# Designing a minibinder for a Lactobacillaceae thioredoxin

The target is thioredoxin from Lactobacillaceae.

Target sequence: MKGGVHMAVLEVTDQNFADETGTGLTVTNFHATWCGSCQMMTPIISKLAEEMNGTVKFANMDMDQNPYVARYYGIKSLPTMLVRRDGKVVKIIVGVRSVSRLRAEIKQLE

Starting binder sequence: MTRNERLVKKISKEDLKRFIKKAAEKGDPKIVAILEKLLNGEKATKQDYIFALIALQEDEPELLKELEKLN

Predicted starting complex, target first:
Amino acid sequence: MKGGVHMAVLEVTDQNFADETGTGLTVTNFHATWCGSCQMMTPIISKLAEEMNGTVKFANMDMDQNPYVARYYGIKSLPTMLVRRDGKVVKIIVGVRSVSRLRAEIKQLE
Amino acid sequence: MTRNERLVKKISKEDLKRFIKKAAEKGDPKIVAILEKLLNGEKATKQDYIFALIALQEDEPELLKELEKLN
């Protein structure tokens, strides 16, 4: 589907975070409605999810609606991208990143 | 019952004791407290099960694989 409907990046919850992001290399983008800069990351995450389909799984997570995973990891600033490999944290990326900068950071972790 | 709760409740007492030792060595008192609550049969919260599952995935990935195979 191109042009009209775009493949959406999965919005994960406290209940399914471990299951959905526990295998392979995953990037979870934490966001909230009070975070004005978080809007900038939505299209960037979507673009990279398409580029890296099959090698990196991307997810979005609303920390207002899902406070427990964010609390577990001590997420205090938004946006934050939590990068895990097979359930273990390998990097925490705090703040907005351009598509090129985020791509480079993720490629280094492959 | 949630999937998180179902998986965590399958952990045997012997495996819980091993998991507690790992969490203590890691210096994670919140996880130790949650796991001790589970070991003692105390009522756990939804947050407790979420935290325990994340910690299990990090520290005991082979145990988690075995738990996922059980009914």

Every structure here, and every gain, loss or tie in binding, is a computational estimate rather than a measurement.

## Helix 4 and the surrounding helices

Trial 1. Problem: Could the binder swaps Q47→W and Q57→D weaken the predicted interaction relative to the template, our best design so far and for now the starting sequence?

Solution: Yes, they likely weaken it greatly. Both sit on helix 4. Q47 lies against the target's Y68 and hydrogen-bonds to its R71. Q57 hydrogen-bonds to the target's R84 and A18 backbone while resting on A18 and G87. Bulky tryptophan and short, charged aspartate may not reproduce those bonds, but the variant has no reliable pose, and we cannot separate their effects.

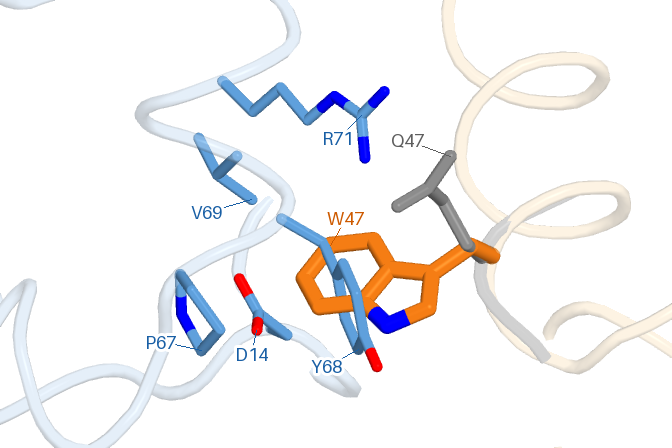
Q47→W laid onto the template's pose near the target's Y68 and R71, with the old side chain gray, the new one orange and target residues blue. Only one of the repeated predictions is pictured each time, with dashes for its possible hydrogen bonds; only those that persist from model to model count as bonds in the text.

Trial 2. Problem: Is K30→T with Q57→R a help, a hindrance or neither for predicted binding?

Solution: A major hindrance. The model cannot place this binder with confidence. K30, on helix 3, has no lasting contact with the target, so suspicion falls on Q57→R, which would put a positive charge beside the target's positive R84. The pair leaves that unproven.

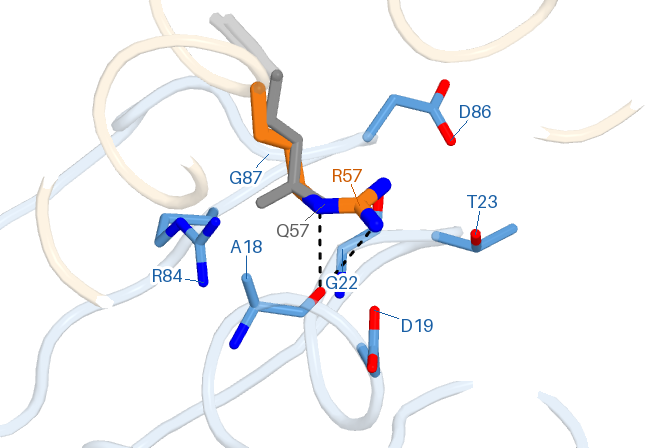
Q57→R near the target's A18, R84 and G87.

Trial 3. Problem: Do L53→I and E58→M leave the target bound more firmly in the model?

Solution: No, far less firmly. On helix 4, L53 rests on the target's A18, and E58 both touches and hydrogen-bonds to its Y72. Methionine gives up the carboxylate, and isoleucine branches closer to the backbone than leucine. Either could matter, and no trustworthy pose emerges to tell us which.

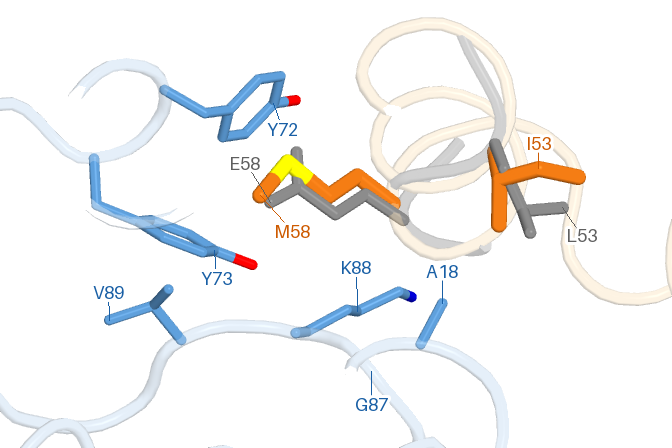
L53→I and E58→M laid onto the template's pose near the target's A18 and Y72.

Trial 4. Problem: Is the effect of F51→L on computed affinity positive, negative or null?

Solution: Strongly negative. F51, on helix 4, spreads across the target's Y68, R71 and Y72, whereas leucine reaches only Y72. The binder's Q47 switches its hydrogen bond from R71 to Y68, its I50 moves from Y68 to Q15, and its N4 loses a bond to Q15. A new bond from binder D28 to target Y72 does not compensate. The broad aromatic ring seems to keep this region seated.

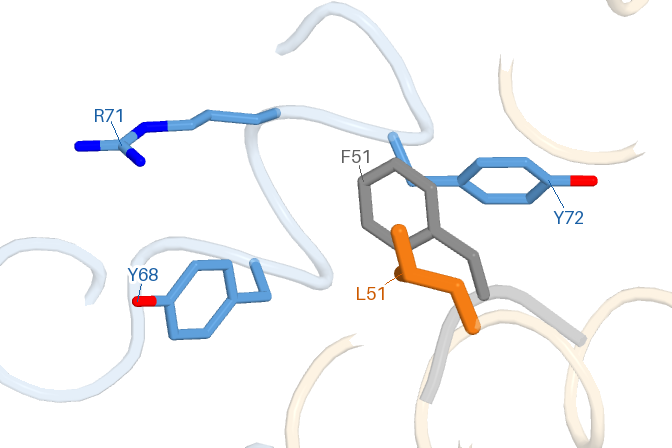
F51→L beside the target's Y68, R71 and Y72.

Trial 5. Problem: Is it true that the variant with N4→H and A55→G is predicted to bind more poorly than the template?

Solution: Yes, much more poorly. N4, on helix 1, hydrogen-bonds to the side chain and backbone of the target's Q15. Histidine lies against Q15 and bonds to the backbones of D14 and Q15, but loses the side-chain bond. Position 55 only grazes the target's Y72 before and after, though glycine could destabilize helix 4. Either swap may be responsible.

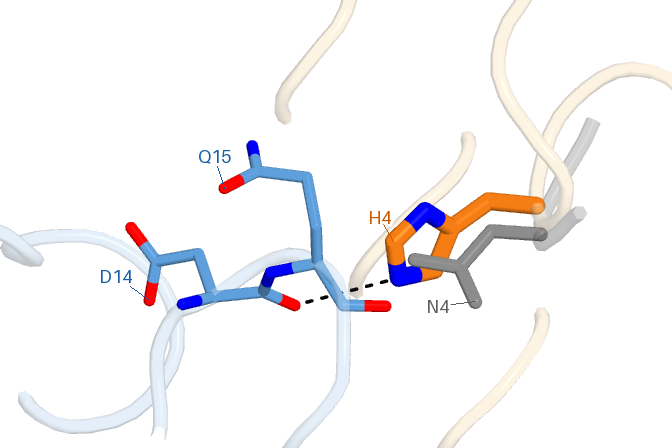
N4→H beside the target's D14 and Q15.

Trial 6. Problem: What does E58→F do to the modelled interaction?

Solution: It loosens it drastically, leaving no dependable pose. Phenylalanine could in principle stack against the target's Y72, but it cannot replace glutamate's hydrogen bond to that tyrosine. This suggests that the polar contact matters more here than added hydrophobic surface.

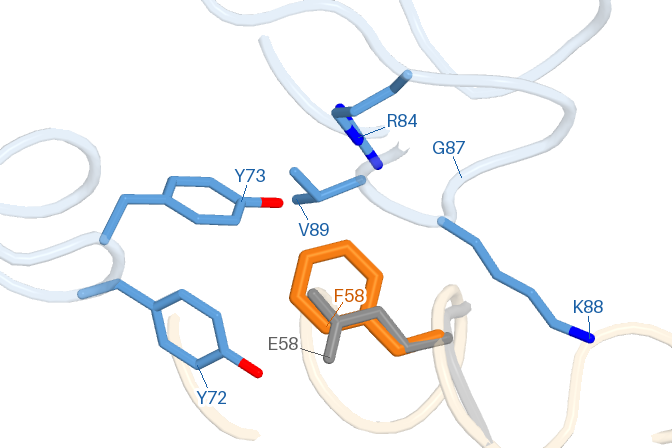
E58→F laid onto the template's pose near the target's Y72, Y73 and K88.

## The hydrophobic patch and the edge from D14 to D19

Trial 7. Problem: Could I54→L weaken the interaction?

Solution: Unlikely; it is predicted to strengthen it. I54, in the middle of helix 4, nestles against the target's F17 and Y72. Leucine keeps both and also reaches A18, while the backbone of binder A55 gains a hydrogen bond to Y72. The two side chains are the same size, so the gain probably comes from shape, perhaps helped by leucine's preference for helices. L54 joins the template.

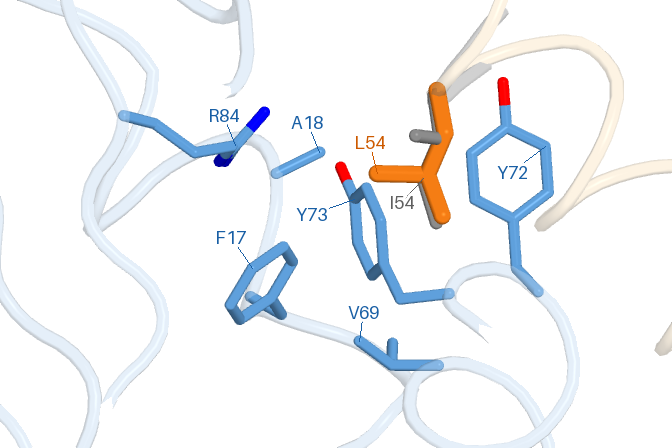
I54→L among the target's F17, A18 and Y72.

Trial 8. Problem: What is the verdict on I50→T with E68→K: help, hindrance or neither?

Solution: A help, by the prediction. The binder's E68, on helix 5, sits near the target's D19, where like charges repel. Lysine turns that into a salt bridge. On helix 4, the smaller T50 keeps isoleucine's contact with the target's Y68 but lets go of D14.

Nearby contacts shift too. The binder's T2 and the backbone of N4 gain hydrogen bonds to target Q15, and N4 trades its bond to the Q15 backbone for one to the D14 backbone. Binder R3 no longer lies against D19, nor L54 against A18. The charge reversal is an attractive explanation, but neither swap is tested alone. Both enter the template.

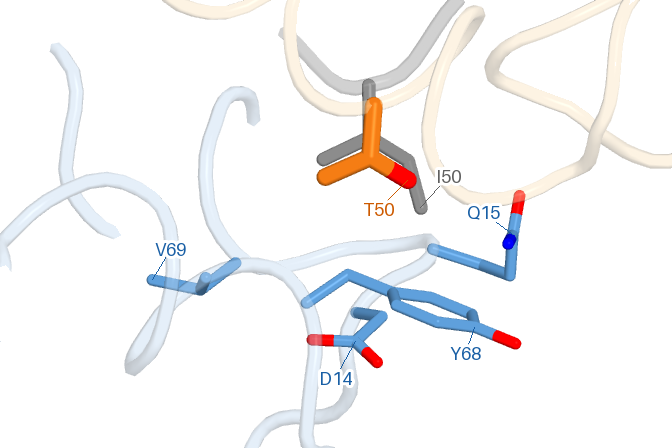
I50→T near the target's D14, Q15 and Y68.

Trial 9. Problem: Does N4→D give a firmer predicted hold on the target?

Solution: No, a much weaker one. N4 now hydrogen-bonds to the target's Q15 and D14 backbone, while aspartate hardly reaches either residue. The binder's T2 loses its grip on Q15 as well. Aspartate has nearly asparagine's shape, but its side chain cannot donate a hydrogen bond and brings negative charge toward D14, which plausibly explains the retreat.

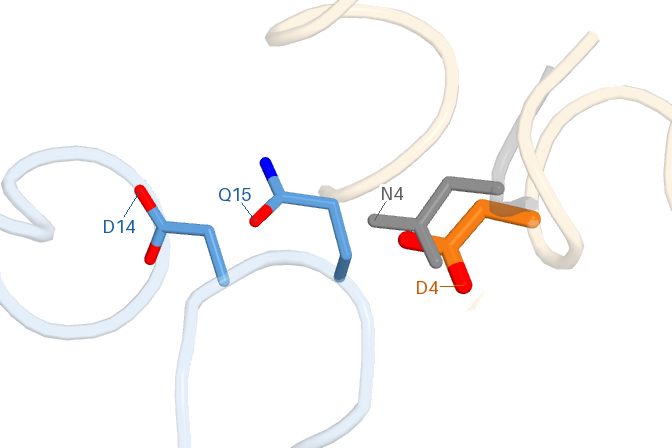
N4→D beside the target's D14 and Q15.

Trial 10. Problem: Is the expected effect of L54→H on affinity positive, negative or null?

Solution: Sharply negative. In the current template, L54 fits against the target's F17, V69 and Y72. With histidine, the model finds no convincing arrangement. A rigid, polar ring is probably a poor match for this hydrophobic patch.

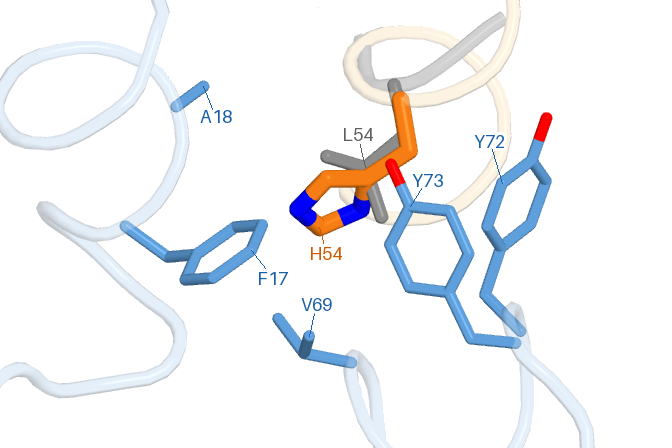
L54→H among the target's F17, V69 and Y72.

Trial 11. Problem: Does the variant carrying N4→Y and T50→I really bind more poorly than the template in the model?

Solution: Yes, by a wide margin. Tyrosine still leans on the target's Q15 but makes none of N4's hydrogen bonds, and binder T2 comes away from Q15. Restoring I50 keeps the contact with target Y68 and recovers the one with D14. Earlier templates accommodate I50, so the lost hydrogen bonds are the likelier cause, although this trial does not isolate them.

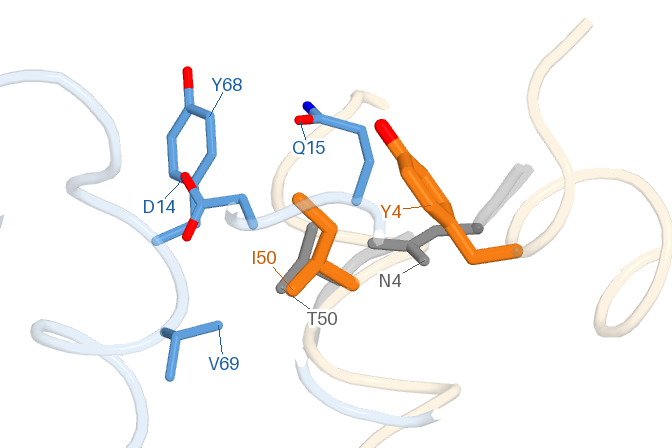
N4→Y and T50→I near the target's D14, Q15 and Y68.

## Positions 54 and 57 on helix 4

Trial 12. Problem: What does L54→Q do to the predicted interaction?

Solution: It loosens it severely, and the binder's placement becomes uncertain. Glutamine is flexible and not far from leucine in size, but it brings a polar amide to the target's F17, V69 and Y72. Burying that group without good hydrogen-bond partners would be costly.

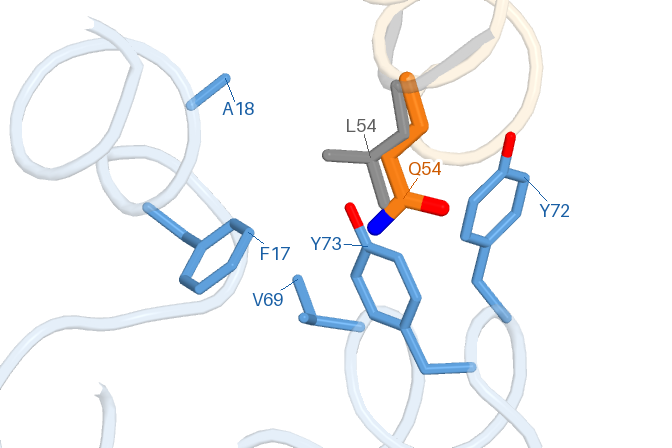
L54→Q laid onto the template's pose among the target's F17, V69 and Y72.

Trial 13. Problem: Could L54→F weaken the interaction?

Solution: Yes, it likely weakens it a great deal. Phenylalanine is hydrophobic and might seem a natural partner for the target's F17 and Y72, yet no reliable pose results. Hydrophobicity alone appears insufficient, and the larger, flat ring may not fit where leucine does.

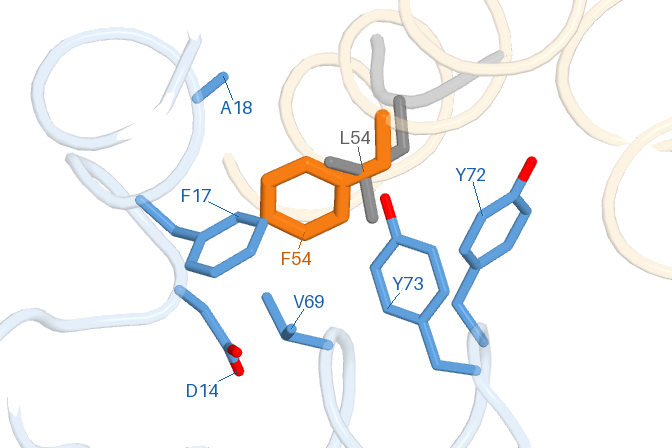
L54→F among the target's F17, V69 and Y72.

Trial 14. Problem: Is Q57→I a help, a hindrance or neither for computed binding?

Solution: A hindrance, though milder than the other losses so far. Isoleucine still touches the target's A18, but gives up the G87 contact and the hydrogen bonds to R84 and the A18 backbone. Elsewhere, binder R3 settles against target Q15 while N4 loses a bond to it. Glutamine's amide, which can both donate and accept hydrogen bonds, seems to supply what a nonpolar side chain cannot.

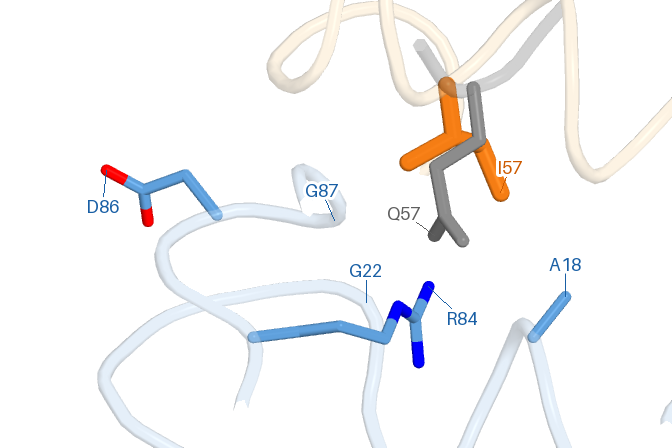
Q57→I near the target's A18, R84 and G87.

Trial 15. Problem: Are L54→N and Q57→R expected to hold the target more firmly than the template does?

Solution: No, far less firmly, and without a credible pose. Asparagine puts a polar group where leucine meets the target's V69 and Y72, while arginine replaces a hydrogen-bond partner of target R84 with a like charge. Both fit earlier warning signs, but we cannot divide the blame.

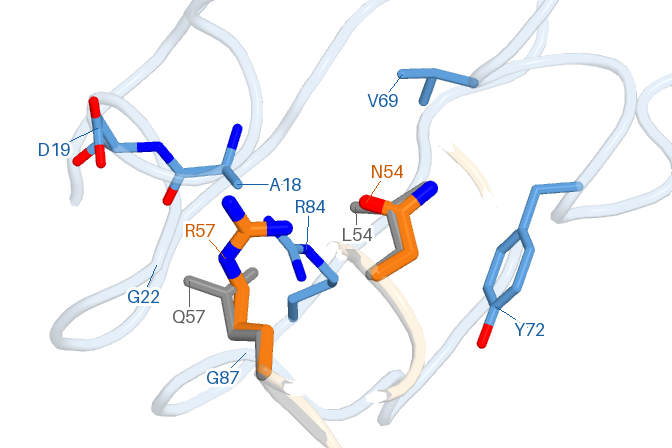
L54→N and Q57→R laid onto the template's pose near the target's A18, V69, Y72 and R84.

## Around the target's Y72 and D19

Trial 16. Problem: Is the combined effect of R3→E and E58→F on predicted affinity positive, negative or null?

Solution: Heavily negative, with no settled pose. R3, on helix 1, forms a salt bridge with the target's D19 and bonds to Q15 through its backbone. Glutamate would repel D19. However, E58→F removes the hydrogen bond to target Y72 and is very damaging alone in trial 6, so we learn little about position 3 itself.

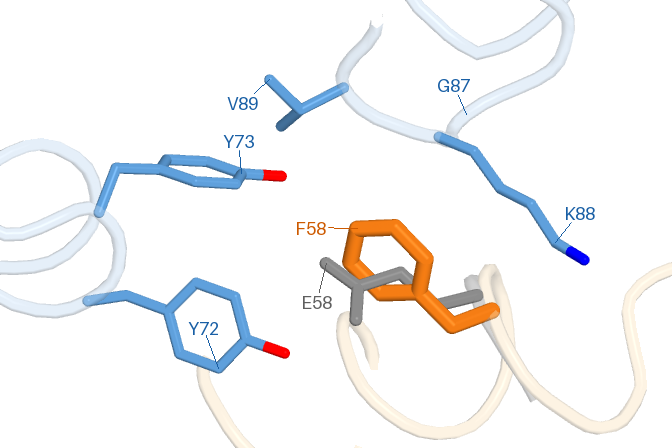
E58→F laid onto the template's pose near the target's Y72, Y73 and K88.

Trial 17. Problem: Is it true that I31→V makes the binder bind more poorly?

Solution: No, predicted binding is comparable. I31, on helix 3, only brushes the target's Y72, and the slightly smaller valine does the same. With so little contact at stake, a conservative swap seems to change little. The template keeps I31.

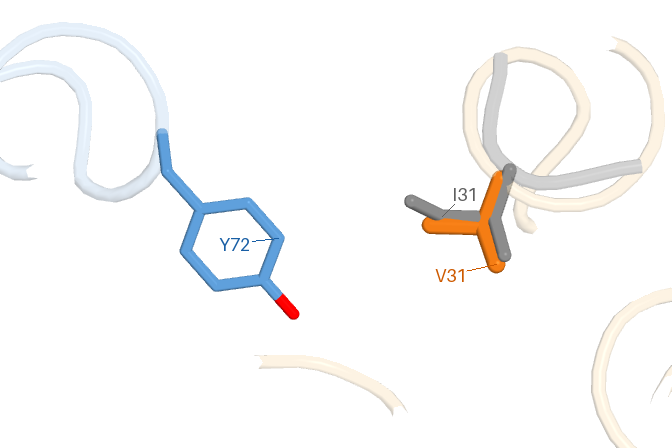
I31→V near the target's Y72.

Trial 18. Problem: What does E58→L do to the computed interaction?

Solution: It loosens it dramatically, and the model cannot dock the variant confidently. Leucine is smaller than phenylalanine, so bulk alone is unlikely to explain the losses here. Every replacement tried at this position lacks glutamate's charge and its ability to hydrogen-bond well to the target's Y72.

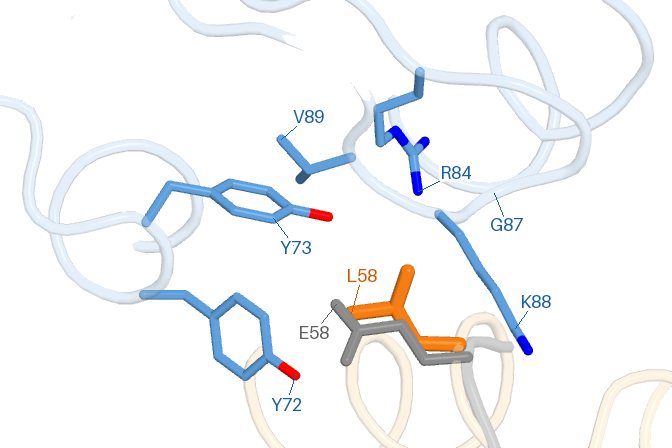
E58→L laid onto the template's pose near the target's Y72, Y73 and K88.

## The whole interface

The best design is the template from trial 8, carrying I50→T, I54→L and E68→K. It is predicted to bind far better than the starting design, with a confidently modelled interface.

Final binder sequence: MTRNERLVKKISKEDLKRFIKKAAEKGDPKIVAILEKLLNGEKATKQDYTFALLALQEDEPELLKELKKLN

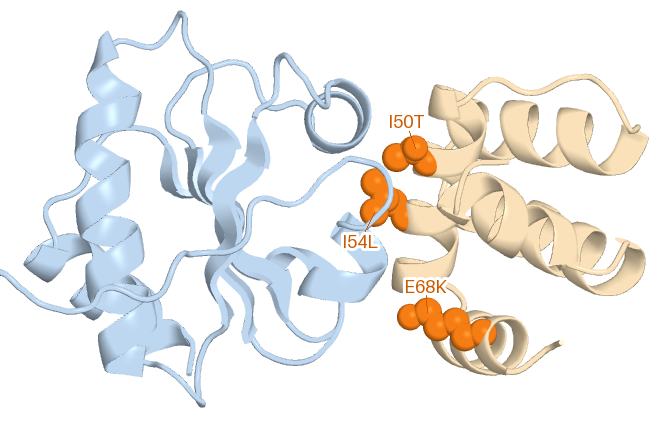
The final complex, with the target pale blue, the binder pale orange and the side chains that differ from the start shown as orange spheres.

The predictions favor a closely fitted hydrophobic center on binder helix 4. Position 54 prefers leucine against the target's F17, V69 and Y72. Isoleucine serves less well, and polar or aromatic replacements fare badly. Position 51 prefers phenylalanine to leucine for spanning the target's Y68, R71 and Y72. Binder K46, Q47 and T50 also cover target Y68, and L53 rests on A18, though none of these is tested alone.

Around that center, the predictions favor specific polar partners: glutamate at 58 for the target's Y72, glutamine at 57 for its R84 and A18 backbone, and asparagine at 4, supported by T2, for its D14 and Q15. Positive side chains at binder positions 3 and 68 complement the target's D19, although their individual contributions remain uncertain.

The swaps to avoid are those that make position 54 polar or bulkier, shrink F51, put a negative charge at position 4, or trade the hydrogen bonds of Q57 and E58 for hydrophobic surface.